# Mutating an antibody Fv against Rufibacter chorismate mutase

The target is chorismate mutase from Rufibacter, possibly just one domain of the protein.

Target sequence: MKPRFFLPILFLLFSKSLCFSQSPQTPDTRSETIAREMLNKLELSEMHYIKIKAILDARITKSNEVIKQYSDDPLLLKEVIAQLQNECDKAIIAVLPKKAASKYYKHNFDLSSLNFISSK

Starting design: VH: QVQLQQSGPEDVKPGASVKISCKASGYSITDSNYGWNWVKQSPGKGLEWLAHIDSDGFTYYNPSLKSRATLTVDKSSSTVYLELRSLTSEDSSVYYCARDYFDYDPYYFDYWGQGTTVTVSS VL: DIVMTQTPSSLPVSLGDQASISCRSSQSLLLSNGNTYLEWYLQKPGQSPKLLIYKVSNRFSGVPDRFSGSGSGTDFTLKISRVEAEDLGIYYCFQTSQSPFTFGAGTKLELK

Predicted complex (target, then binder):
């Protein structure tokens, strides 16, 4: 039975994953695209974009790990991905101004592309 | 009284690394309204923004650094660090740390350290 | 990257003169939130840069009212109504509307 307990995503996101030796890959542009959409729709500044992009990059890294770890258990994978999504939304809301935070869920931002490993 | 006290001058060889410190005092380093930036000034030249780190340790780097830099924050000593690797003579400059103020609407660099001179001699 | 072009590179003045420094960005600095993140810094000889103006026209605390900023879009101006000796040094414009953040090359305000 695989453990369901992960360290809190907020702690892991903010504890800075220092994976500086990652191999070069085809650039994953999903975090930039989503963060730019959020900047425009929530009317944010470039510093908000920078913080949101960092949160999304950490989410992508964690999603890739989870997909590999739970590839043989589709039901558990679905549950863990849903938890990652919830923690990601909360982390983004925490860096927003109060007005933008209160409108976050109304925009229905589609982060489902992050549920997959980026393919060529 | 807000102060950013930087480490002293560095004389290094090409290919080496350097780690510059910036100690903050006069405010709470955990205050989420503040972050830090590093700015490079070459002799007789302008300013170049290098990187940002916030109180939670999230970083953003100018692509011009080509992954040669690492920013870290040590909350217990109220100190921010810039590590630069694989140095060349083009890295010879004065390096400033600057505190940013980010209250969701205004964003600016309100206090600057005294600068740290790095000399890379071949 | 947004290129910030300052003119002139050197501005000789007499004390008491009015001075005007121009900064032009390669792209509009106006964001969808209605803000323009354009700043001015002064670096006196042997010192670190100091903030003068943020968001185009707002004077930072303690900055004398002889300094004023104006402009929009891609064209910005810093004016000094009566230059004093303490105003001499290098002026930089700086944008934080788009990463990477970029400085202008500087304008040296110096005595004739």
């Amino acid at each position: 039975m695989k453990p369901r307990f992960f360290l809190p995503i907020l702690f892991l996101l903010f504890s800075k994953s220092l994976c500086f030796s990652q191999s070069p890959q085809t650039p994953d542009t999903r975090s930039e695209t989503i963060a730019r959409e959020m900047l425009n729709k929530l009317e944010l500044s470039e510093m908000h974009y920078i913080k949101i992009k960092a949160i999304l990059d950490a989410r992508i890294t964690k999603s890739n790990e989870v997909i590999k770890q739970y590839s043989d258990d589709p039901l558990l994978l679905k549950e863990v991905i849903a938890q990652l999504q919830n923690e990601c939304d909360k982390a983004i809301i925490a860096v927003l101004p109060k007005k933008a935070a209160s409108k976050y869920y109304k925009h229905n931002f589609d982060l489902s592309s992050l549920n997959f490993i980026s393919s060529k | 009284q807000v102060q950013l006290q930087q480490s002293g001058p560095e004389d290094v060889k090409p290919g080496a690394s350097v780690k510059i410190s910036c100690k903050a005092s006069g405010y709470s380093i955990t205050d989420s309204n503040y972050g830090w930036n590093w700015v490079k000034q070459s002799p007789g030249k302008g300013l170049e923004w290098l990187a940002h780190i916030d109180s939670d340790g999230f970083t953003y780097y100018n692509p011009s650094l080509k992954s040669r830099a690492t920013l870290t924050v040590d909350k217990s000593s109220s100190t921010v660090y810039l590590e630069l690797r694989s140095l060349t003579s083009e890295d010879s400059s004065v390096y400033y740390c600057a505190r940013d103020y980010f209250d969701y609407d205004p964003y600016y660099f309100d206090y600057w350290g005294q600068g740290t001179t790095v000399t890379v001699s071949s | 990257d947004i290129v910030m072009t300052q003119t002139p590179s050197s501005l000789p003045v007499s004390l008491g003169d009015q001075a005007s420094i121009s900064c032009r960005s390669s792209q509009s600095l106006l964001l969808s939130n209605g803000n323009t993140y354009l700043e001015w810094y002064l670096q006196k000889p042997g010192q670190s840069p100091k903030l003068l103006i943020y968001k185009v026209s707002n004077r930072f605390s303690g900055v004398p009212d002889r300094f004023s900023g104006s402009g929009s879009g891609t064209d910005f101006t810093l004016k000094i109504s009566r230059v004093e000796a303490e105003d001499l040094g290098i002026y930089y414009c700086f944008q934080t509307s788009q990463s990477p953040f970029t400085f202008g090359a500087g304008t040296k305000l110096e005595l004739k």

The site is mostly helical, spanning Arg36 to Ala54 and Ala94 to Lys103, with short loops at Glu43–Ser45 and Leu96–Pro97. Binder residues are labelled VH or VL and numbered sequentially along each chain; unlabelled residues belong to the target.

All structures and effects here come from computational comparisons of modelled interfaces, not from measurement. Each trial mutates the best design so far and is judged against it.

## Trial 1: VH Phe102→Glu

VH Phe102, in CDR-H3, packs against Met47, His48 and Lys51. With glutamate there, the predicted effect is positive, and the mutation is kept.

The pose shifts: VH Glu102 forms a salt bridge with Lys51 and a backbone hydrogen bond to His48, while VH Tyr107 gains packing on Ser45. This partly basic patch probably suits a polar partner better than a ring.

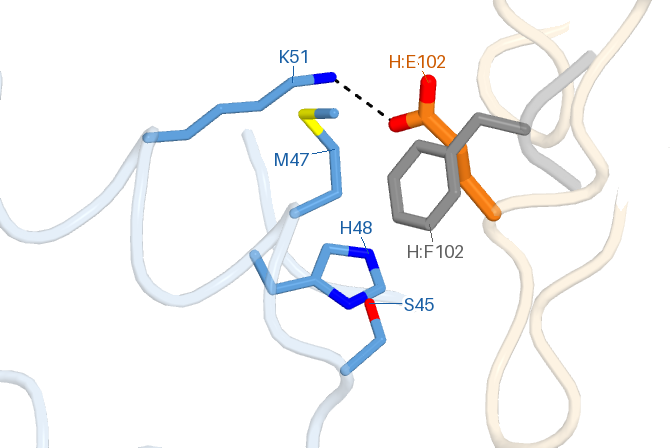
VH Phe102→Glu near Ser45, Met47, His48 and Lys51, with the old side chain gray, the new one orange and target residues blue. Only one of the repeated predictions is pictured each time, with dashes for its possible hydrogen bonds; only those that persist from model to model count as bonds in the text.

## Trial 2: VH Asp105→Asn

VH Asp105, also in CDR-H3, has no consistent target contact. The asparagine variant is a better predicted binder and is carried forward.

VH Asn105 only grazes Glu43, but VH Tyr104 now packs on that glutamate, VL Asn35 hydrogen-bonds to it, and VL Asn33 gains a backbone hydrogen bond to Asn40. Removing a negative charge near Glu43 may let these loops settle closer.

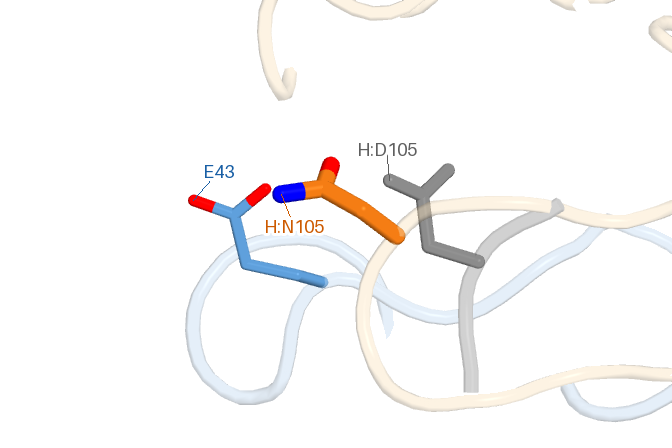
VH Asp105→Asn beside Glu43.

## Trial 3: VH Ser32→Leu

In CDR-H1, VH Ser32 hydrogen-bonds to the backbone of Leu96. Substituting leucine has a negative predicted effect, so serine stays.

Leucine cannot make that bond and merely brushes Ala94. The VH Asp31 salt bridge and VH Asn33 packing with Lys98 disappear, as does VL Asn33 packing on Leu39. The small hydroxyl side chain may hold CDR-H1 in place.

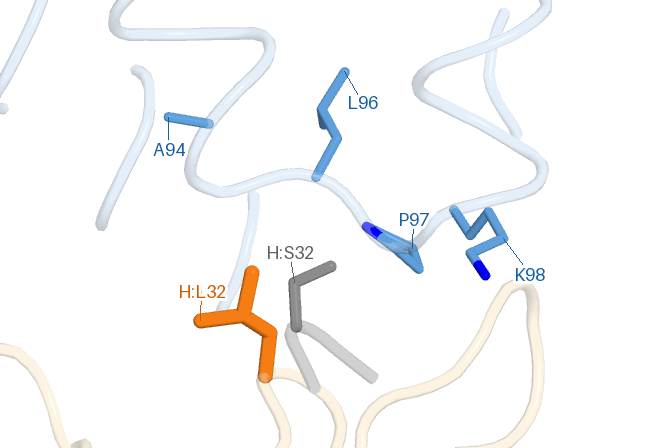
VH Ser32→Leu with Ala94, Leu96, Pro97 and Lys98.

## Trial 4: VL Thr96→Asn

VL Thr96, in CDR-L3, makes only marginal contact with Glu46. Asparagine gives a poorer predicted binder and is dropped.

The Glu46 contact remains marginal. Elsewhere, VH Tyr60 gains packing on Met47 and VL Asn33 bonds to the Leu39 backbone, but the Lys98 salt bridge, VH Asn33 packing and the VH Glu102 hydrogen bond to His48 are lost. Local contacts do not explain these distant changes.

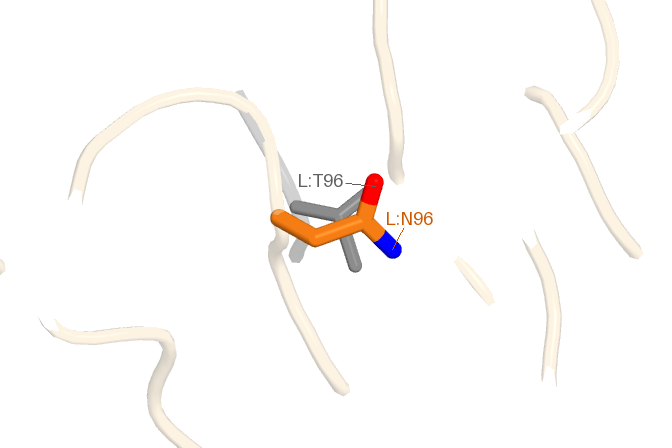
VL Thr96→Asn, with no target residue near enough to draw.

## Trial 5: VH Tyr104→Asp

From CDR-H3, VH Tyr104 lies against Leu42, Glu43, Lys99 and Lys103. With aspartate, predicted binding is essentially unchanged, and tyrosine is retained.

VH Asp104 packs and forms a salt bridge with Lys99, and VH Asp103 bonds to that lysine's backbone. However, the new charge sits near Glu43, which loses its bond to VL Asn35. The gains seem to be offset by repulsion and reduced packing.

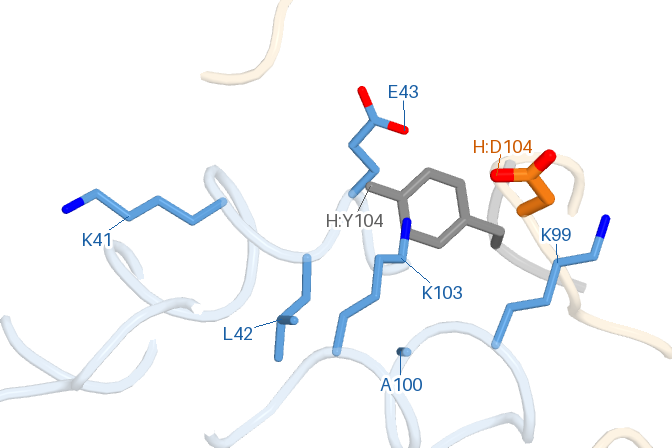
VH Tyr104→Asp among Lys41, Leu42, Glu43, Lys99, Ala100 and Lys103.

## Trial 6: VL Tyr37→Leu

VL Tyr37, in CDR-L1, rests on Ser45. The predicted effect of leucine is negative, and the mutation is discarded.

Leucine still touches Ser45, and VH Asp103 gains a bond to the Lys99 backbone. But VL Asn33 loses its Leu39 packing and Asn40 bond, and VL Asn35 releases Glu43. The aromatic ring may brace the rest of CDR-L1.

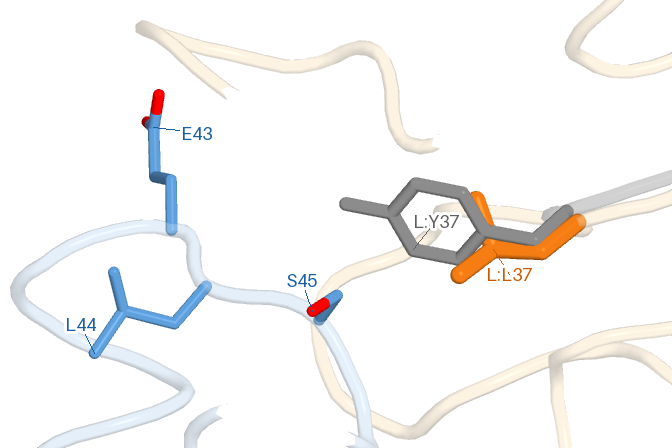
VL Tyr37→Leu next to Glu43, Leu44 and Ser45.

## Trial 7: VL Asn33→Phe

VL Asn33, in CDR-L1, packs on Leu39 and Asn40, makes a backbone hydrogen bond to Asn40, and bonds to the Leu44 backbone. Phenylalanine yields a poorer predicted binder, so asparagine remains.

The ring keeps the packing but not the hydrogen bonds, and Glu43 loses contact with VH Tyr104 and VL Asn35. The exposed target backbone here appears to need a polar partner.

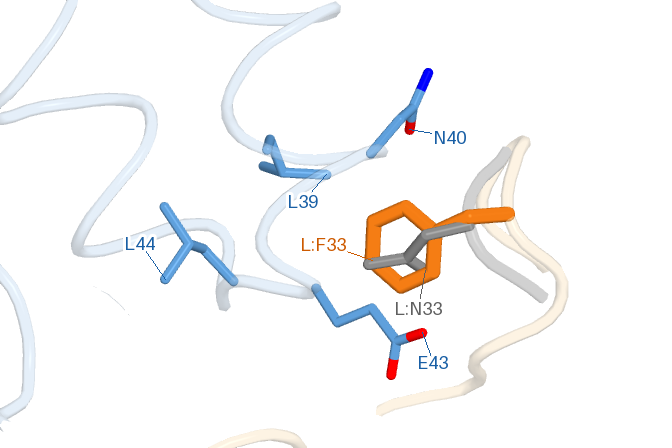
VL Asn33→Phe with Leu39, Asn40, Glu43 and Leu44.

## Trial 8: VH Ser32→Tyr

Tyrosine now replaces the CDR-H1 serine that bonds to the Leu96 backbone. The predicted effect is negative, and serine is kept.

VH Tyr32 finds no lasting contact. VH Tyr104 gains a hydrogen bond to Lys103 and VL Asn33 another to the Leu39 backbone, but VH Asp31 and VH Asn33 let go of Lys98. As with leucine, a larger side chain seems to unseat the loop, even when it carries a hydroxyl.

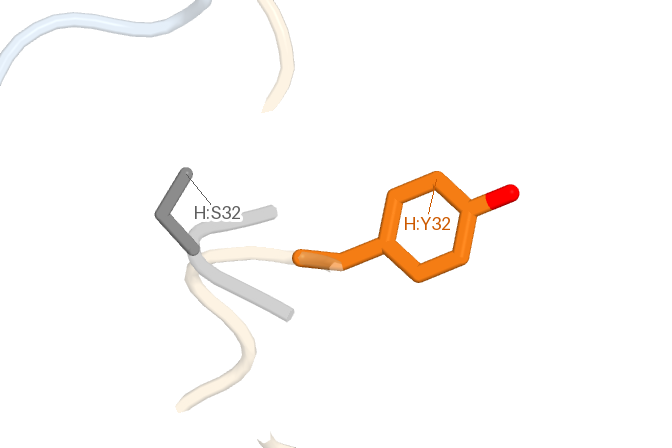
VH Ser32→Tyr, with the old binder overlaid on the new pose and no target residue within drawing range.

## Trial 9: VH His52→Gly

VH His52, in CDR-H2, packs against Met47 and Lys51 and hydrogen-bonds to the lysine. The glycine variant is a far poorer predicted binder and is rejected.

The complex can no longer be modelled reliably, so its contacts are unknown. Deleting the side chain plausibly leaves a central cavity and loosens the loop.

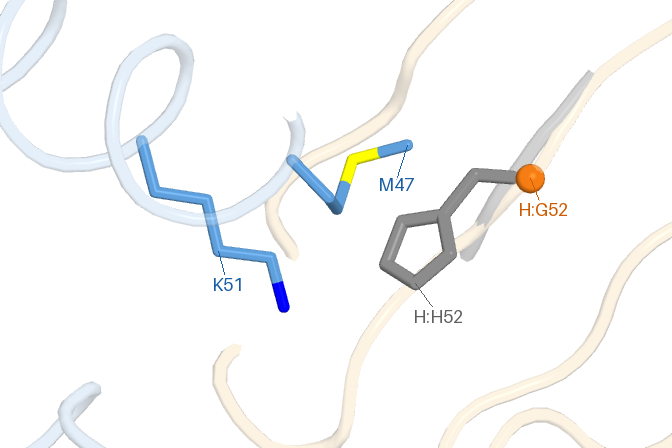
VH His52→Gly near Met47 and Lys51, with the variant superimposed on the earlier design's pose.

## Trial 10: VH Asp31→Tyr

VH Asp31, in CDR-H1, forms a salt bridge with Lys98. Tyrosine makes this a poorer predicted binder, so aspartate stays.

The ring packs on Lys98 but cannot pair with its charge. VH Asn33 loses its packing there, and the VL bonds to Asn40 and Glu43 also go. Charge pairing probably serves this lysine better than packing alone.

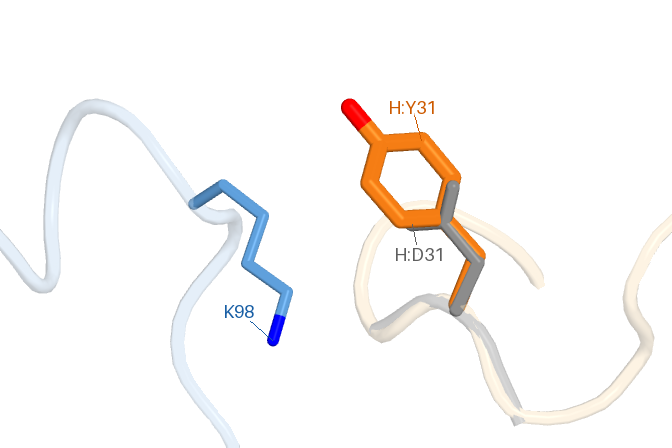
VH Asp31→Tyr beside Lys98.

## Trial 11: VL Leu31→Arg

VL Leu31, in CDR-L1, touched Ser45 at the start but has no persistent contact in the best design so far. Arginine has a positive predicted effect and is adopted.

VL Arg31 forms a salt bridge with Glu46. New hydrogen bonds link the VL Ser99 backbone to Glu46, VH Asn105 to Glu43, and VL Tyr37 to the Leu44 backbone. The VL Asn35 bond to Glu43 and VL Tyr37 packing on Ser45 are lost. A long, positive side chain likely helps by reaching an acid that leucine could not engage.

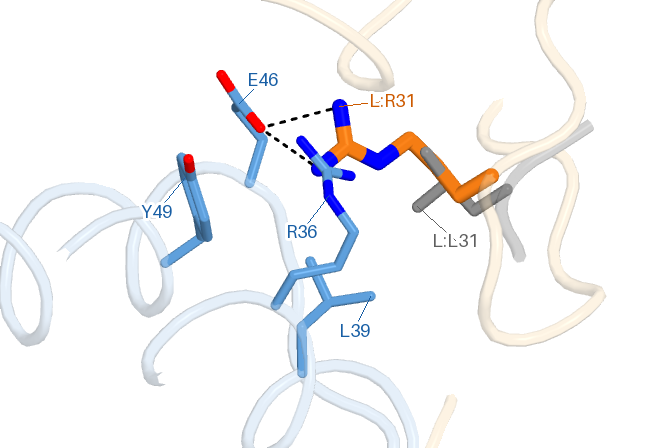
VL Leu31→Arg with Arg36, Leu39, Glu46 and Tyr49.

## Trial 12: VL Ser99→Asp

In CDR-L3, VL Ser99 makes a backbone hydrogen bond to Glu46. For aspartate the predicted effect is negative, and serine is retained.

VL Asp99 packs on Ile50 but puts a negative charge beside Glu46, and VH Asn105 loses its bond to Glu43. Repulsion is the likely cause.

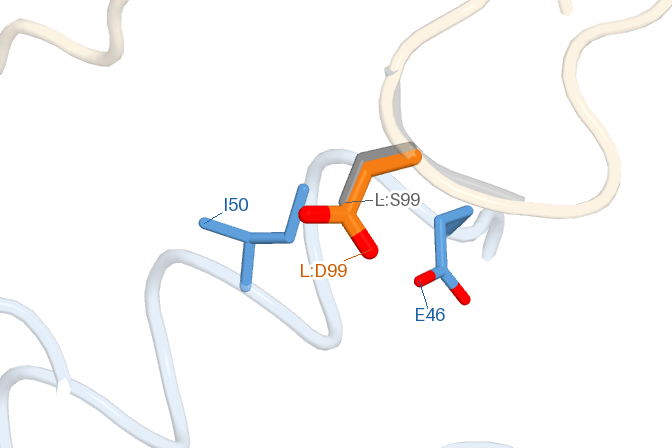
VL Ser99→Asp near Glu46 and Ile50, with the old binder overlaid on the new pose.

## Trial 13: VL Asn35→His

VL Asn35, in CDR-L1, now only skims Glu43. Histidine leaves predicted binding about level and is not carried forward.

VL His35 hydrogen-bonds to Glu43 while VH Asn105 stops doing so. The glutamate apparently just exchanges partners.

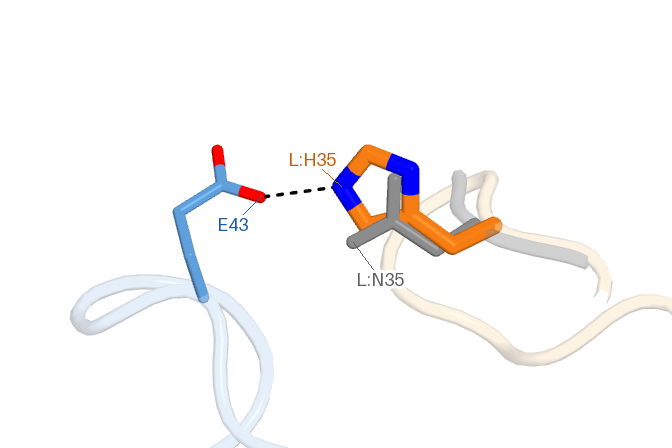
VL Asn35→His beside Glu43.

## Trial 14: VL Ser32→Phe

VL Ser32, in CDR-L1, hydrogen-bonds to Asn40. The phenylalanine variant is a poorer predicted binder and is set aside.

The ring packs on Arg36 and Leu39, and VL Asn35 regains Glu43, but Asn40 loses its bonds to both this position and VL Asn33. The added packing seemingly cannot compensate.

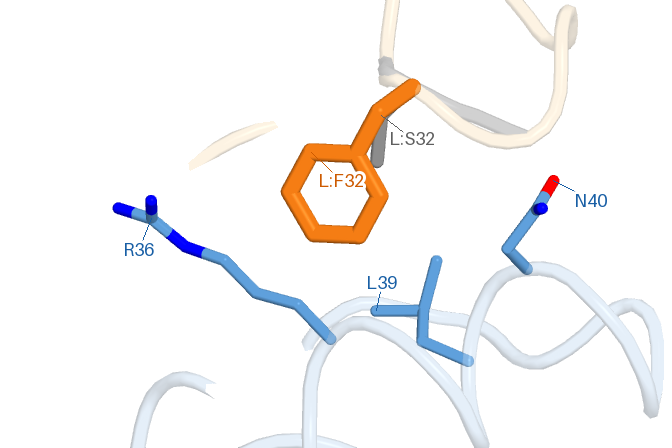
VL Ser32→Phe with Arg36, Leu39 and Asn40.

## The final design

The best design combines VH Phe102→Glu, VH Asp105→Asn and VL Leu31→Arg. It is a far better predicted binder than the starting design, and its interface is modelled with confidence.

Final design: VH: QVQLQQSGPEDVKPGASVKISCKASGYSITDSNYGWNWVKQSPGKGLEWLAHIDSDGFTYYNPSLKSRATLTVDKSSSTVYLELRSLTSEDSSVYYCARDYEDYNPYYFDYWGQGTTVTVSS VL: DIVMTQTPSSLPVSLGDQASISCRSSQSLLRSNGNTYLEWYLQKPGQSPKLLIYKVSNRFSGVPDRFSGSGSGTDFTLKISRVEAEDLGIYYCFQTSQSPFTFGAGTKLELK

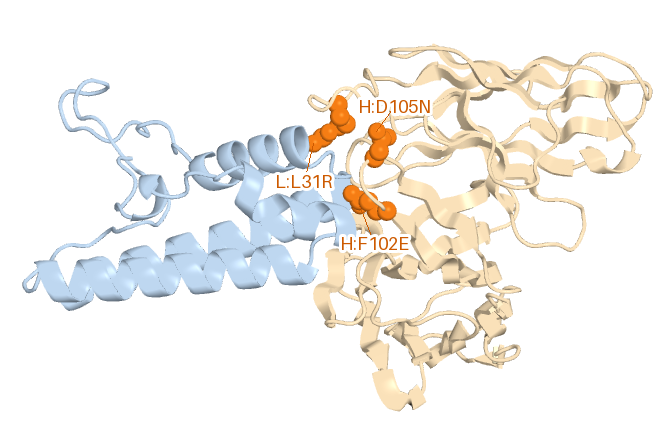
The whole final complex, with the target pale blue, the binder pale orange and side chains that differ from the start as orange spheres.

## What this target wants

The predictions favor charges matched to each patch. VH Asp31 pairs with Lys98, VH Asp54 with Lys51, and VL Arg31 with Glu46. VH Glu102 outperforms phenylalanine and, in the final model, hydrogen-bonds to Ser45 and His48. Near Glu43, neutral VH Asn105 is preferred to aspartate.

They also favor compact polar side chains at the edges: VH Ser32 at the Leu96 backbone, and VL Ser32 and VL Asn33 at Asn40 and the Leu44 backbone. Rings suit the centre, where VH His52 sits on Met47 and Lys51 and VL Tyr37 bonds to the Leu44 backbone. VH Phe58, VH Tyr60, VH Tyr107 and VL Phe101 cover Met47, Ile50 and Ala54, though none was varied.

The models argue against removing the VH His52 side chain, trading hydrogen bonds or salt bridges for bulk, and placing an acid beside Glu46. VL Thr96 is best left as threonine on this evidence, while VH Tyr104 and VL Asn35 tolerate the substitutions tried without predicted gain.